# Reshaping a minibinder against a DUF2241 domain

The surface covered by our binder belonged to a DUF2241 domain-containing protein from Spirochaetota. It consisted of a short strand, neighbouring loops and one face of a helix, with nonpolar side chains lying beside charged ones. The binder was a 74-residue minibinder, and a script chose its replacements, each time working from the best design so far, the incumbent. Every structure and every effect on binding that follows was computed, and none was measured.

Target sequence: MDPASGETDLTILLANLEPVLSARRYVFHLGGEDLWGPQPPVPWATICEEEGTTYILDTDQADSIGLAYRDQWARITLHIHSSLHAVGLTAAVSGVLATNGISANMVAGYFHDHLFIPFAHAARALGLLKQLGECTNTGREDSNHG

Starting binder: SNELFKELDSYDGDDGAVAIIQFAVERAEDPPYRDYPEEIYDILDELAEGKISLEEVKKRLKEIFKKVEEEEAQ

At the outset, the binder's second helix laid V18, I21 and V25 across the target's L21, A23, F119, A123, L126 and K130. Its third helix set Y41, L44 and A48 along the target's F119 to G127 stretch, while binder residues E38, D42 and D45 formed salt bridges with the target's R124.

## I21->V

Against the target, the I21->V variant was predicted to perform far worse than the incumbent. The binder's isoleucine, on the second helix, had packed against target residues L21, F119 and A123. Valine, shorter by one carbon, still reached L21 and A123 but lost F119. New packing between binder Q22 and target L21 did not make up for it. We can infer that this position needed enough nonpolar length to reach the aromatic ring. The starting design stayed.

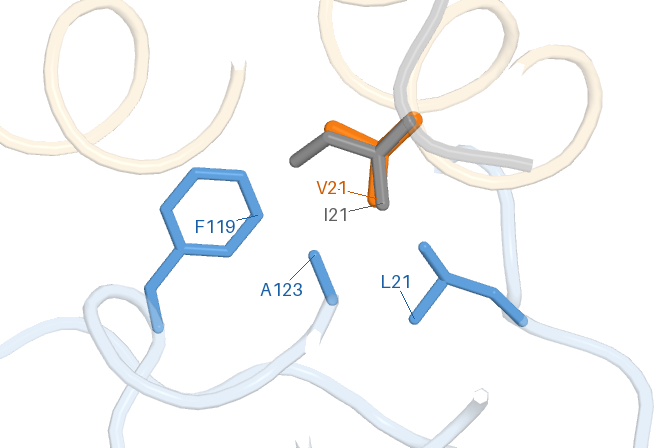
I21->V beside target L21, F119 and A123, with the old side chain in gray, the new one in orange and the target's residues in blue. Each close-up shows one of several predicted models, with close polar atoms joined by dashes; the description keeps to bonds found in a majority of the models.

## Q22->F + V25->T + E29->S

As far as predicted binding went, Q22->F + V25->T + E29->S was highly detrimental. Along the second helix, Q22 had hydrogen-bonded to the backbone of target L21, V25 had packed on target A123, L126 and K130, and E29 had hydrogen-bonded to target Q131. The variant could not be placed reliably, so its new contacts were unknown. Threonine's hydroxyl may have suited valine's largely nonpolar surroundings poorly, but no replacement could be singled out. None was kept.

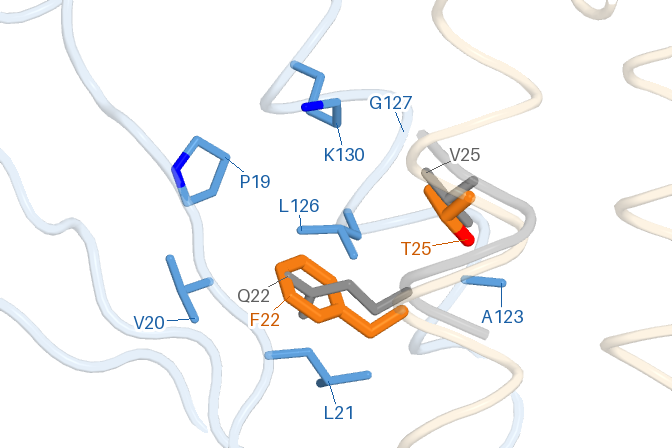
V25->T and Q22->F near target L21, A123, L126 and K130.

## V18->A

As for V18->A, the binder ended up binding better in the prediction. Early in the second helix, valine had packed on target L21, A23 and F119, and alanine touched the same residues. Meanwhile binder A17 gained packing on F119, although binder D14 came near the like-charged target D60. Perhaps the smaller side chain let the helix settle closer, and alanine also favors helices more than valine does. This design became the incumbent.

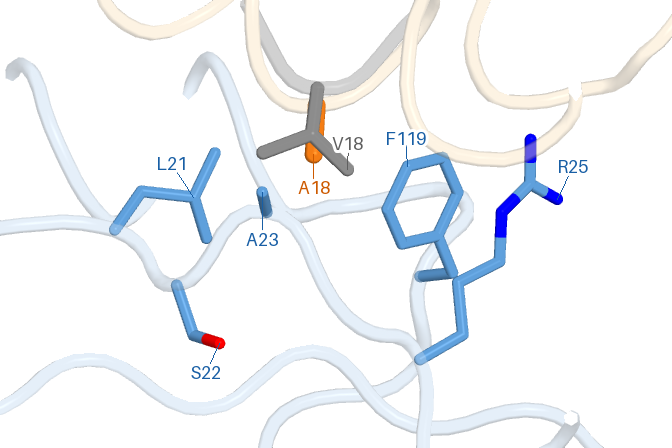
V18->A among target L21, S22, A23, R25 and F119.

## N2->S + Q22->S + E29->M + P37->S

Once N2->S + Q22->S + E29->M + P37->S was introduced, the binder became a tighter one, by prediction. Binder positions 2 and 37 had no lasting contact with the target before or after. S22 gave up glutamine's backbone hydrogen bond and only grazed target L21 and L126. M29 lost glutamate's hydrogen bond to target Q131, but packed along K130, Q131 and E134 without putting a negative charge beside E134. Binder E26 also gained a salt bridge to K130. Relief of repulsion was a plausible contributor, though the credit belonged to the group, and all four were carried forward.

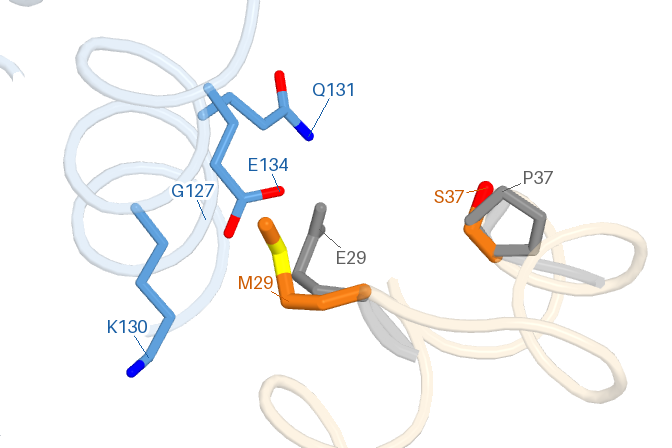
E29->M and P37->S, with target G127, K130, Q131 and E134.

## M29->Q

The short version for M29->Q: likely no change in predicted binding. Glutamine kept the packing on target K130 but lost methionine's contacts with Q131 and E134. Those contacts therefore seemed dispensable, and being uncharged may have mattered more at this position. The incumbent kept M29.

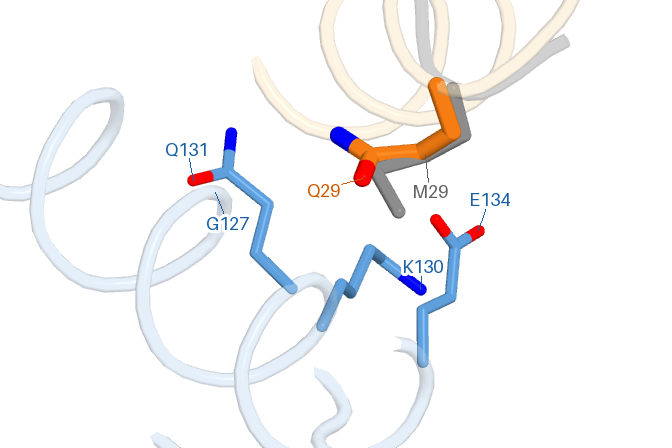
M29->Q facing target K130, Q131 and E134.

## A17->D + L44->W + D45->E

The binder with A17->D + L44->W + D45->E was predicted to underperform the incumbent. D17 traded alanine's packing on target F119 for a salt bridge to target R25. On the third helix, leucine had touched target A123, whereas W44 packed on both A123 and F119 and hydrogen-bonded to the F119 backbone. E45 preserved the salt bridge to R124, and binder R34 gained one to target E134.

However, binder A18 and I21 both lost their contact with F119. The bulky tryptophan or the charged aspartate may have eased the second helix away from that ring, at a cost the new bonds did not repay. The replacements were dropped.

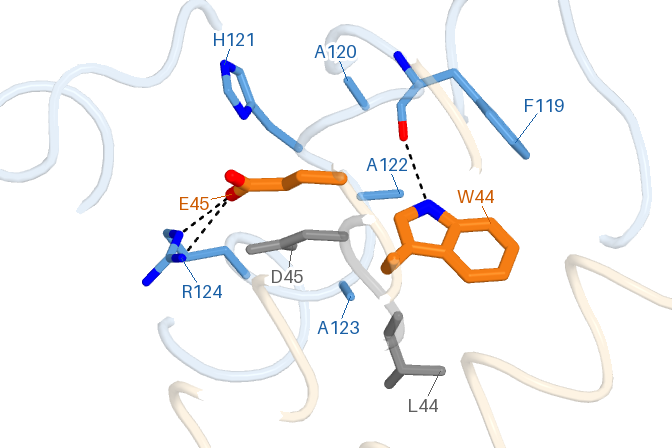
L44->W and D45->E beside target F119, A120, A123 and R124.

## S22->A + E26->D + A48->K + E49->K

Against the target, the S22->A + E26->D + A48->K + E49->K variant was expected to do much worse than the incumbent. Binder S22 and E49 had only brushed the target, E26 had paired with target K130, and A48 had nestled against target F119 and A120. No trustworthy arrangement emerged for the variant. A long lysine may have crowded alanine's site, and the added positive charge may have sat badly near target R124. The incumbent stood.

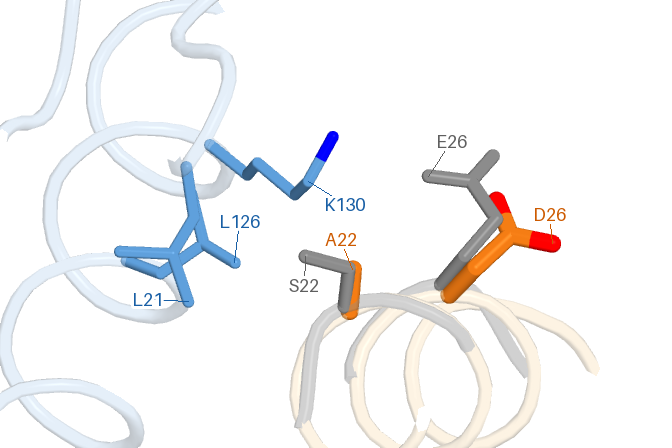
S22->A and E26->D with target L21, L126 and K130, the variant laid onto the earlier design's pose.

## A18->T + V25->A + E38->K

For modelled binding, A18->T + V25->A + E38->K was severely detrimental. T18 kept alanine's packing partners and added a hydrogen bond to target R25. But A25 reached only target L126, losing A123 and K130, and K38 gave up glutamate's salt bridge to target R124 without finding another partner. Binder D15 and A17 also lost their packing on target A23 and F119, respectively. Thinner packing and the charge reversal probably outweighed the gains, which included a salt bridge from binder R34 to target E134. Nothing was carried forward.

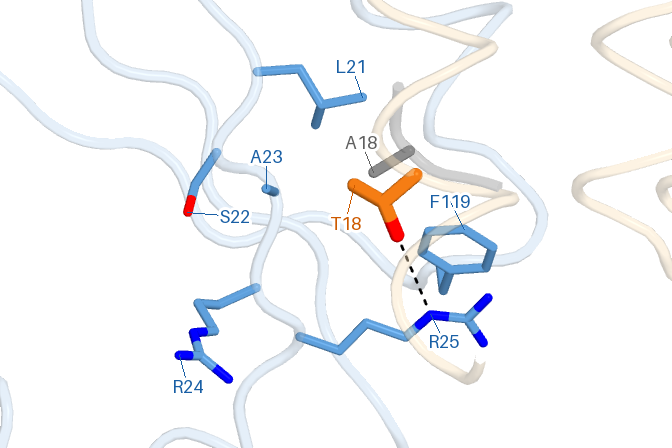
A18->T near target L21, A23, R25 and F119.

## Y11->M

With Y11->M, the binder ended up binding about as well as before, according to the computation. Neither side chain at this loop position made a persistent contact with the target, which presumably explained the indifference. The incumbent retained Y11.

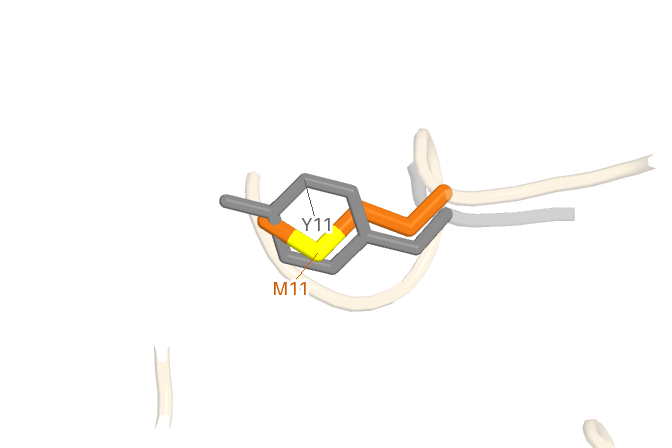
Y11->M, with no target residue close enough to be drawn.

## A18->L + V25->A + Y41->F + D45->N

Once A18->L + V25->A + Y41->F + D45->N went in, the binder was predicted to be much weaker, and its position on the target became uncertain. Leucine added bulk where A18 had met target L21, A23 and F119, while alanine removed bulk where V25 had met A123, L126 and K130. Phenylalanine lacked the hydroxyl of Y41, which had lain on target A123, R124 and G127, and asparagine lacked the charge that had paired D45 with R124. Any of these could have contributed, and we kept the incumbent.

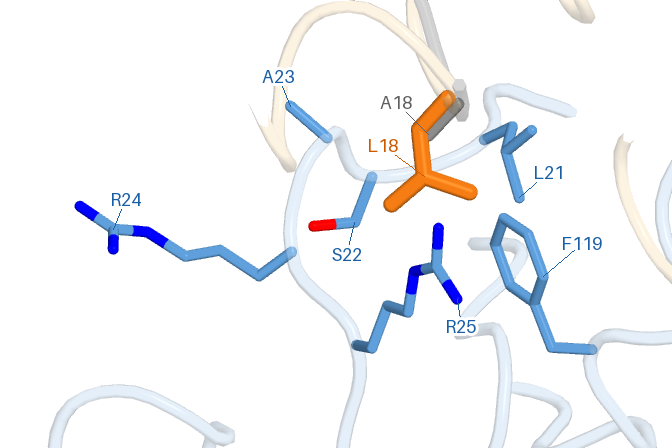
A18->L with target L21, A23 and F119, the variant overlaid on the earlier design's pose.

## Y41->R + L44->F + A48->S

The short version for Y41->R + L44->F + A48->S: likely far worse binding, as modelled. These third-helix positions had formed a packing strip, with Y41 over target A123, R124 and G127, L44 on A123, and A48 on F119 and A120. The variant had no dependable placement. Arginine may have repelled R124, while a larger ring at 44 and a hydroxyl at 48 may have disturbed the fit. The set was discarded.

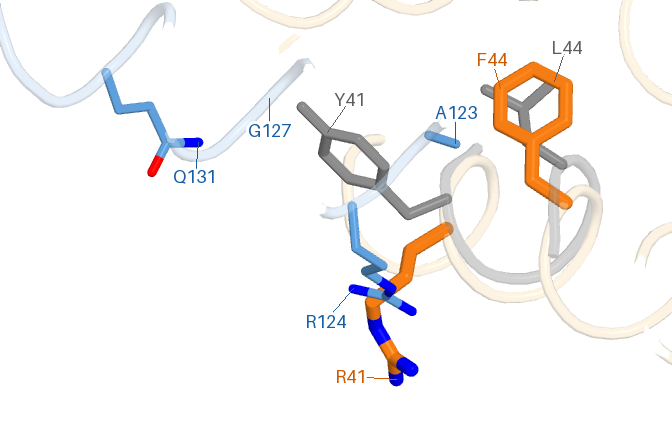
Y41->R and L44->F with target A123, R124, G127 and Q131, the variant laid onto the earlier design's pose.

## V25->R + M29->N + E38->A

The binder with V25->R + M29->N + E38->A fell far short of the incumbent in predicted binding. Arginine brought a long, positive side chain to valine's site beside target L126 and K130. Asparagine shortened the residue that had lain along target K130, Q131 and E134, and alanine removed a partner of target R124. With no reliable complex to inspect, crowding and lost charge pairing remained conjectures. The incumbent was unchanged.

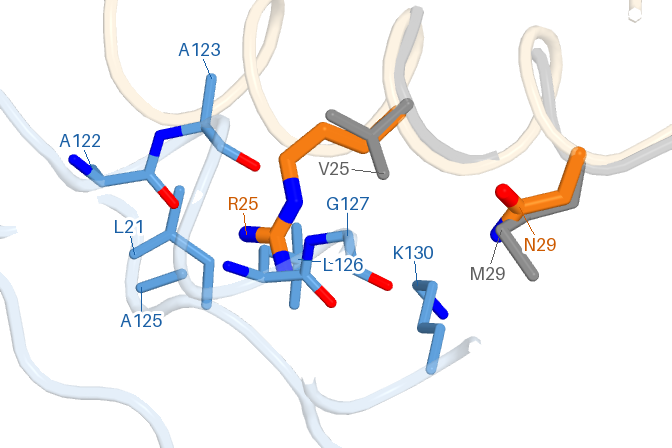
V25->R and M29->N with target A123, L126, G127 and K130, the variant overlaid on the earlier design's pose.

## V25->M + Y41->E + D45->W

Against the target, the V25->M + Y41->E + D45->W variant performed far worse than the incumbent in the prediction, and where it sat was unclear. Methionine was longer than the valine that had fitted against target A123 and L126. Glutamate removed the ring that had covered target A123 and G127, and tryptophan removed a salt bridge to R124. An acid at 41 evidently did not rescue the combination, which was not adopted.

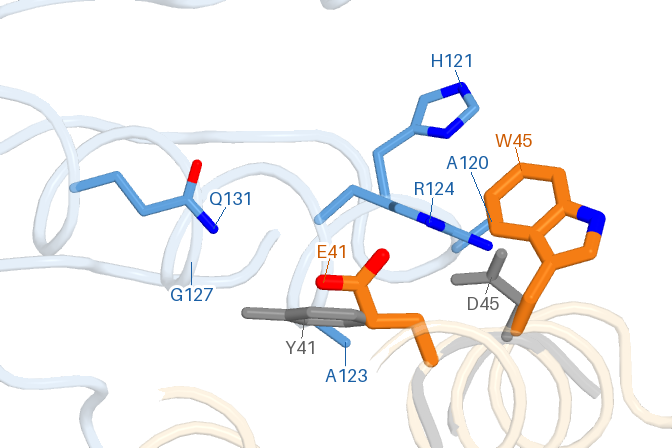
D45->W and Y41->E with target A120, A123, R124 and G127, the variant laid onto the earlier design's pose.

## E38->K + L44->K + D45->H

As far as computed binding went, E38->K + L44->K + D45->H was strongly detrimental. Binder E38 and D45 had both paired with target R124, and L44 had packed on target A123. No convincing complex was obtained. Exchanging acids and a nonpolar residue for lysines and a histidine probably made the third helix a poor electrostatic match for that arginine. The incumbent remained.

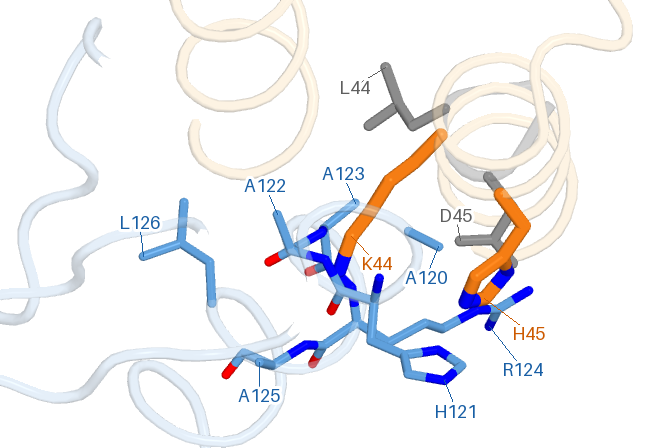
D45->H and L44->K with target A120, A123 and R124, the variant overlaid on the earlier design's pose.

## D15->Y + E26->D + R27->V

As for D15->Y + E26->D + R27->V, the binder was predicted to bind better. Near the start of the second helix, aspartate had packed only on target A23. Tyrosine packed on A23 and R24 and hydrogen-bonded to the target's R24 and D60, as suited a ring tipped with a hydroxyl. D26 maintained the salt bridge to target K130, and position 27 had no steady contact either way. Tyrosine was the likeliest contributor, although it was never tested alone. This design became the incumbent.

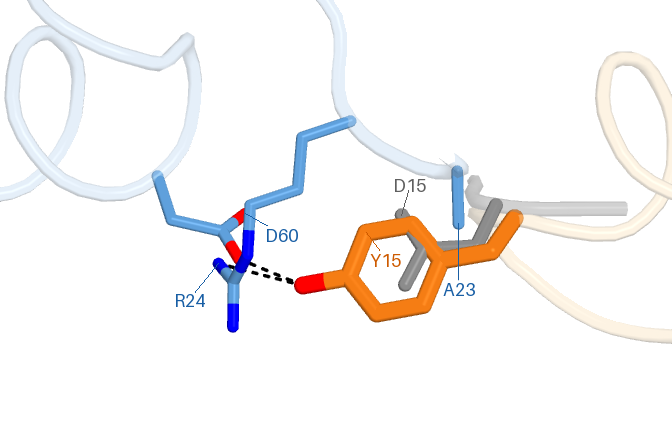
D15->Y beside target A23, R24 and D60.

## E49->V

Once E49->V was introduced, the binder became neither tighter nor weaker in the prediction. Glutamate and valine both packed on target A120 from the third helix, suggesting that this contact did not need the charge. The incumbent kept E49.

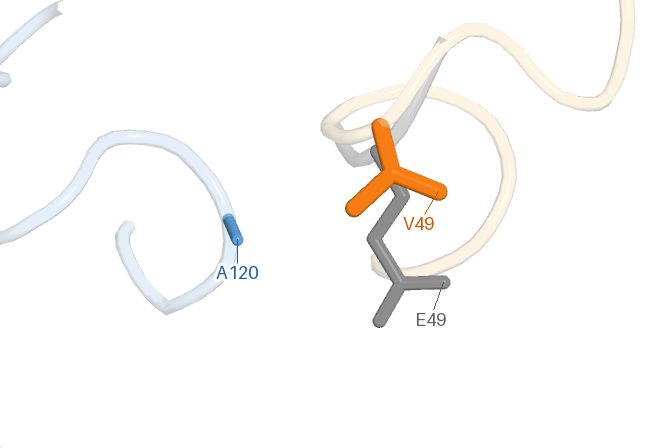
E49->V next to target A120.

## The final design and the target's preferences

The best design overall carried N2->S + D15->Y + V18->A + Q22->S + E26->D + R27->V + E29->M + P37->S. It was predicted to bind far better than the start, with a confidently modelled interface.

Final binder: SSELFKELDSYDGDYGAAAIISFAVDVAMDPPYRDYSEEIYDILDELAEGKISLEEVKKRLKEIFKKVEEEEAQ

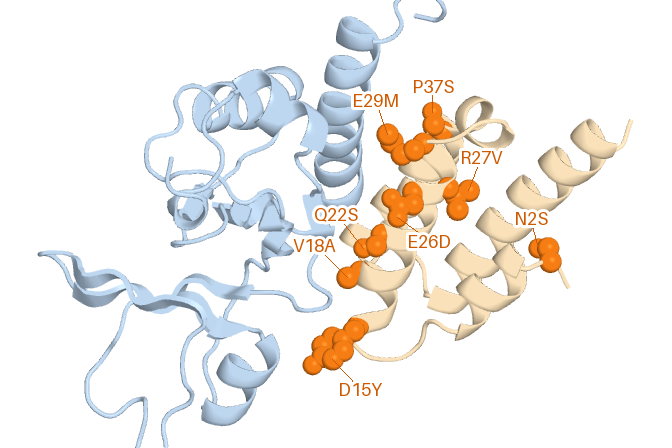
The whole final complex, with the target in pale blue, the binder in pale orange and side chains that differ from the start as orange spheres.

The predictions favored a closely fitted nonpolar centre over the target's L21, F119, A123 and L126. The clearest evidence came from single replacements: the binder did better with small alanine at 18 and with the reach of isoleucine at 21. Binder V25, Y41, L44 and A48 completed that surface. Every design that altered them fared worse, though always with other replacements present.

Around this centre, the predictions favored acids at binder positions 38, 42 and 45 facing target R124, although 42 was never varied, and an acid at 26 facing K130. They also leaned toward an uncharged residue at 29 near target E134, and a tyrosine at 15 reaching target R24 and D60. Positions 11 and 49 tolerated the changes tried. What they suggested avoiding was positive charge near R124, added bulk or charge in the closely packed centre, and new polar bonds gained at the expense of the second helix's packing on the target's F119.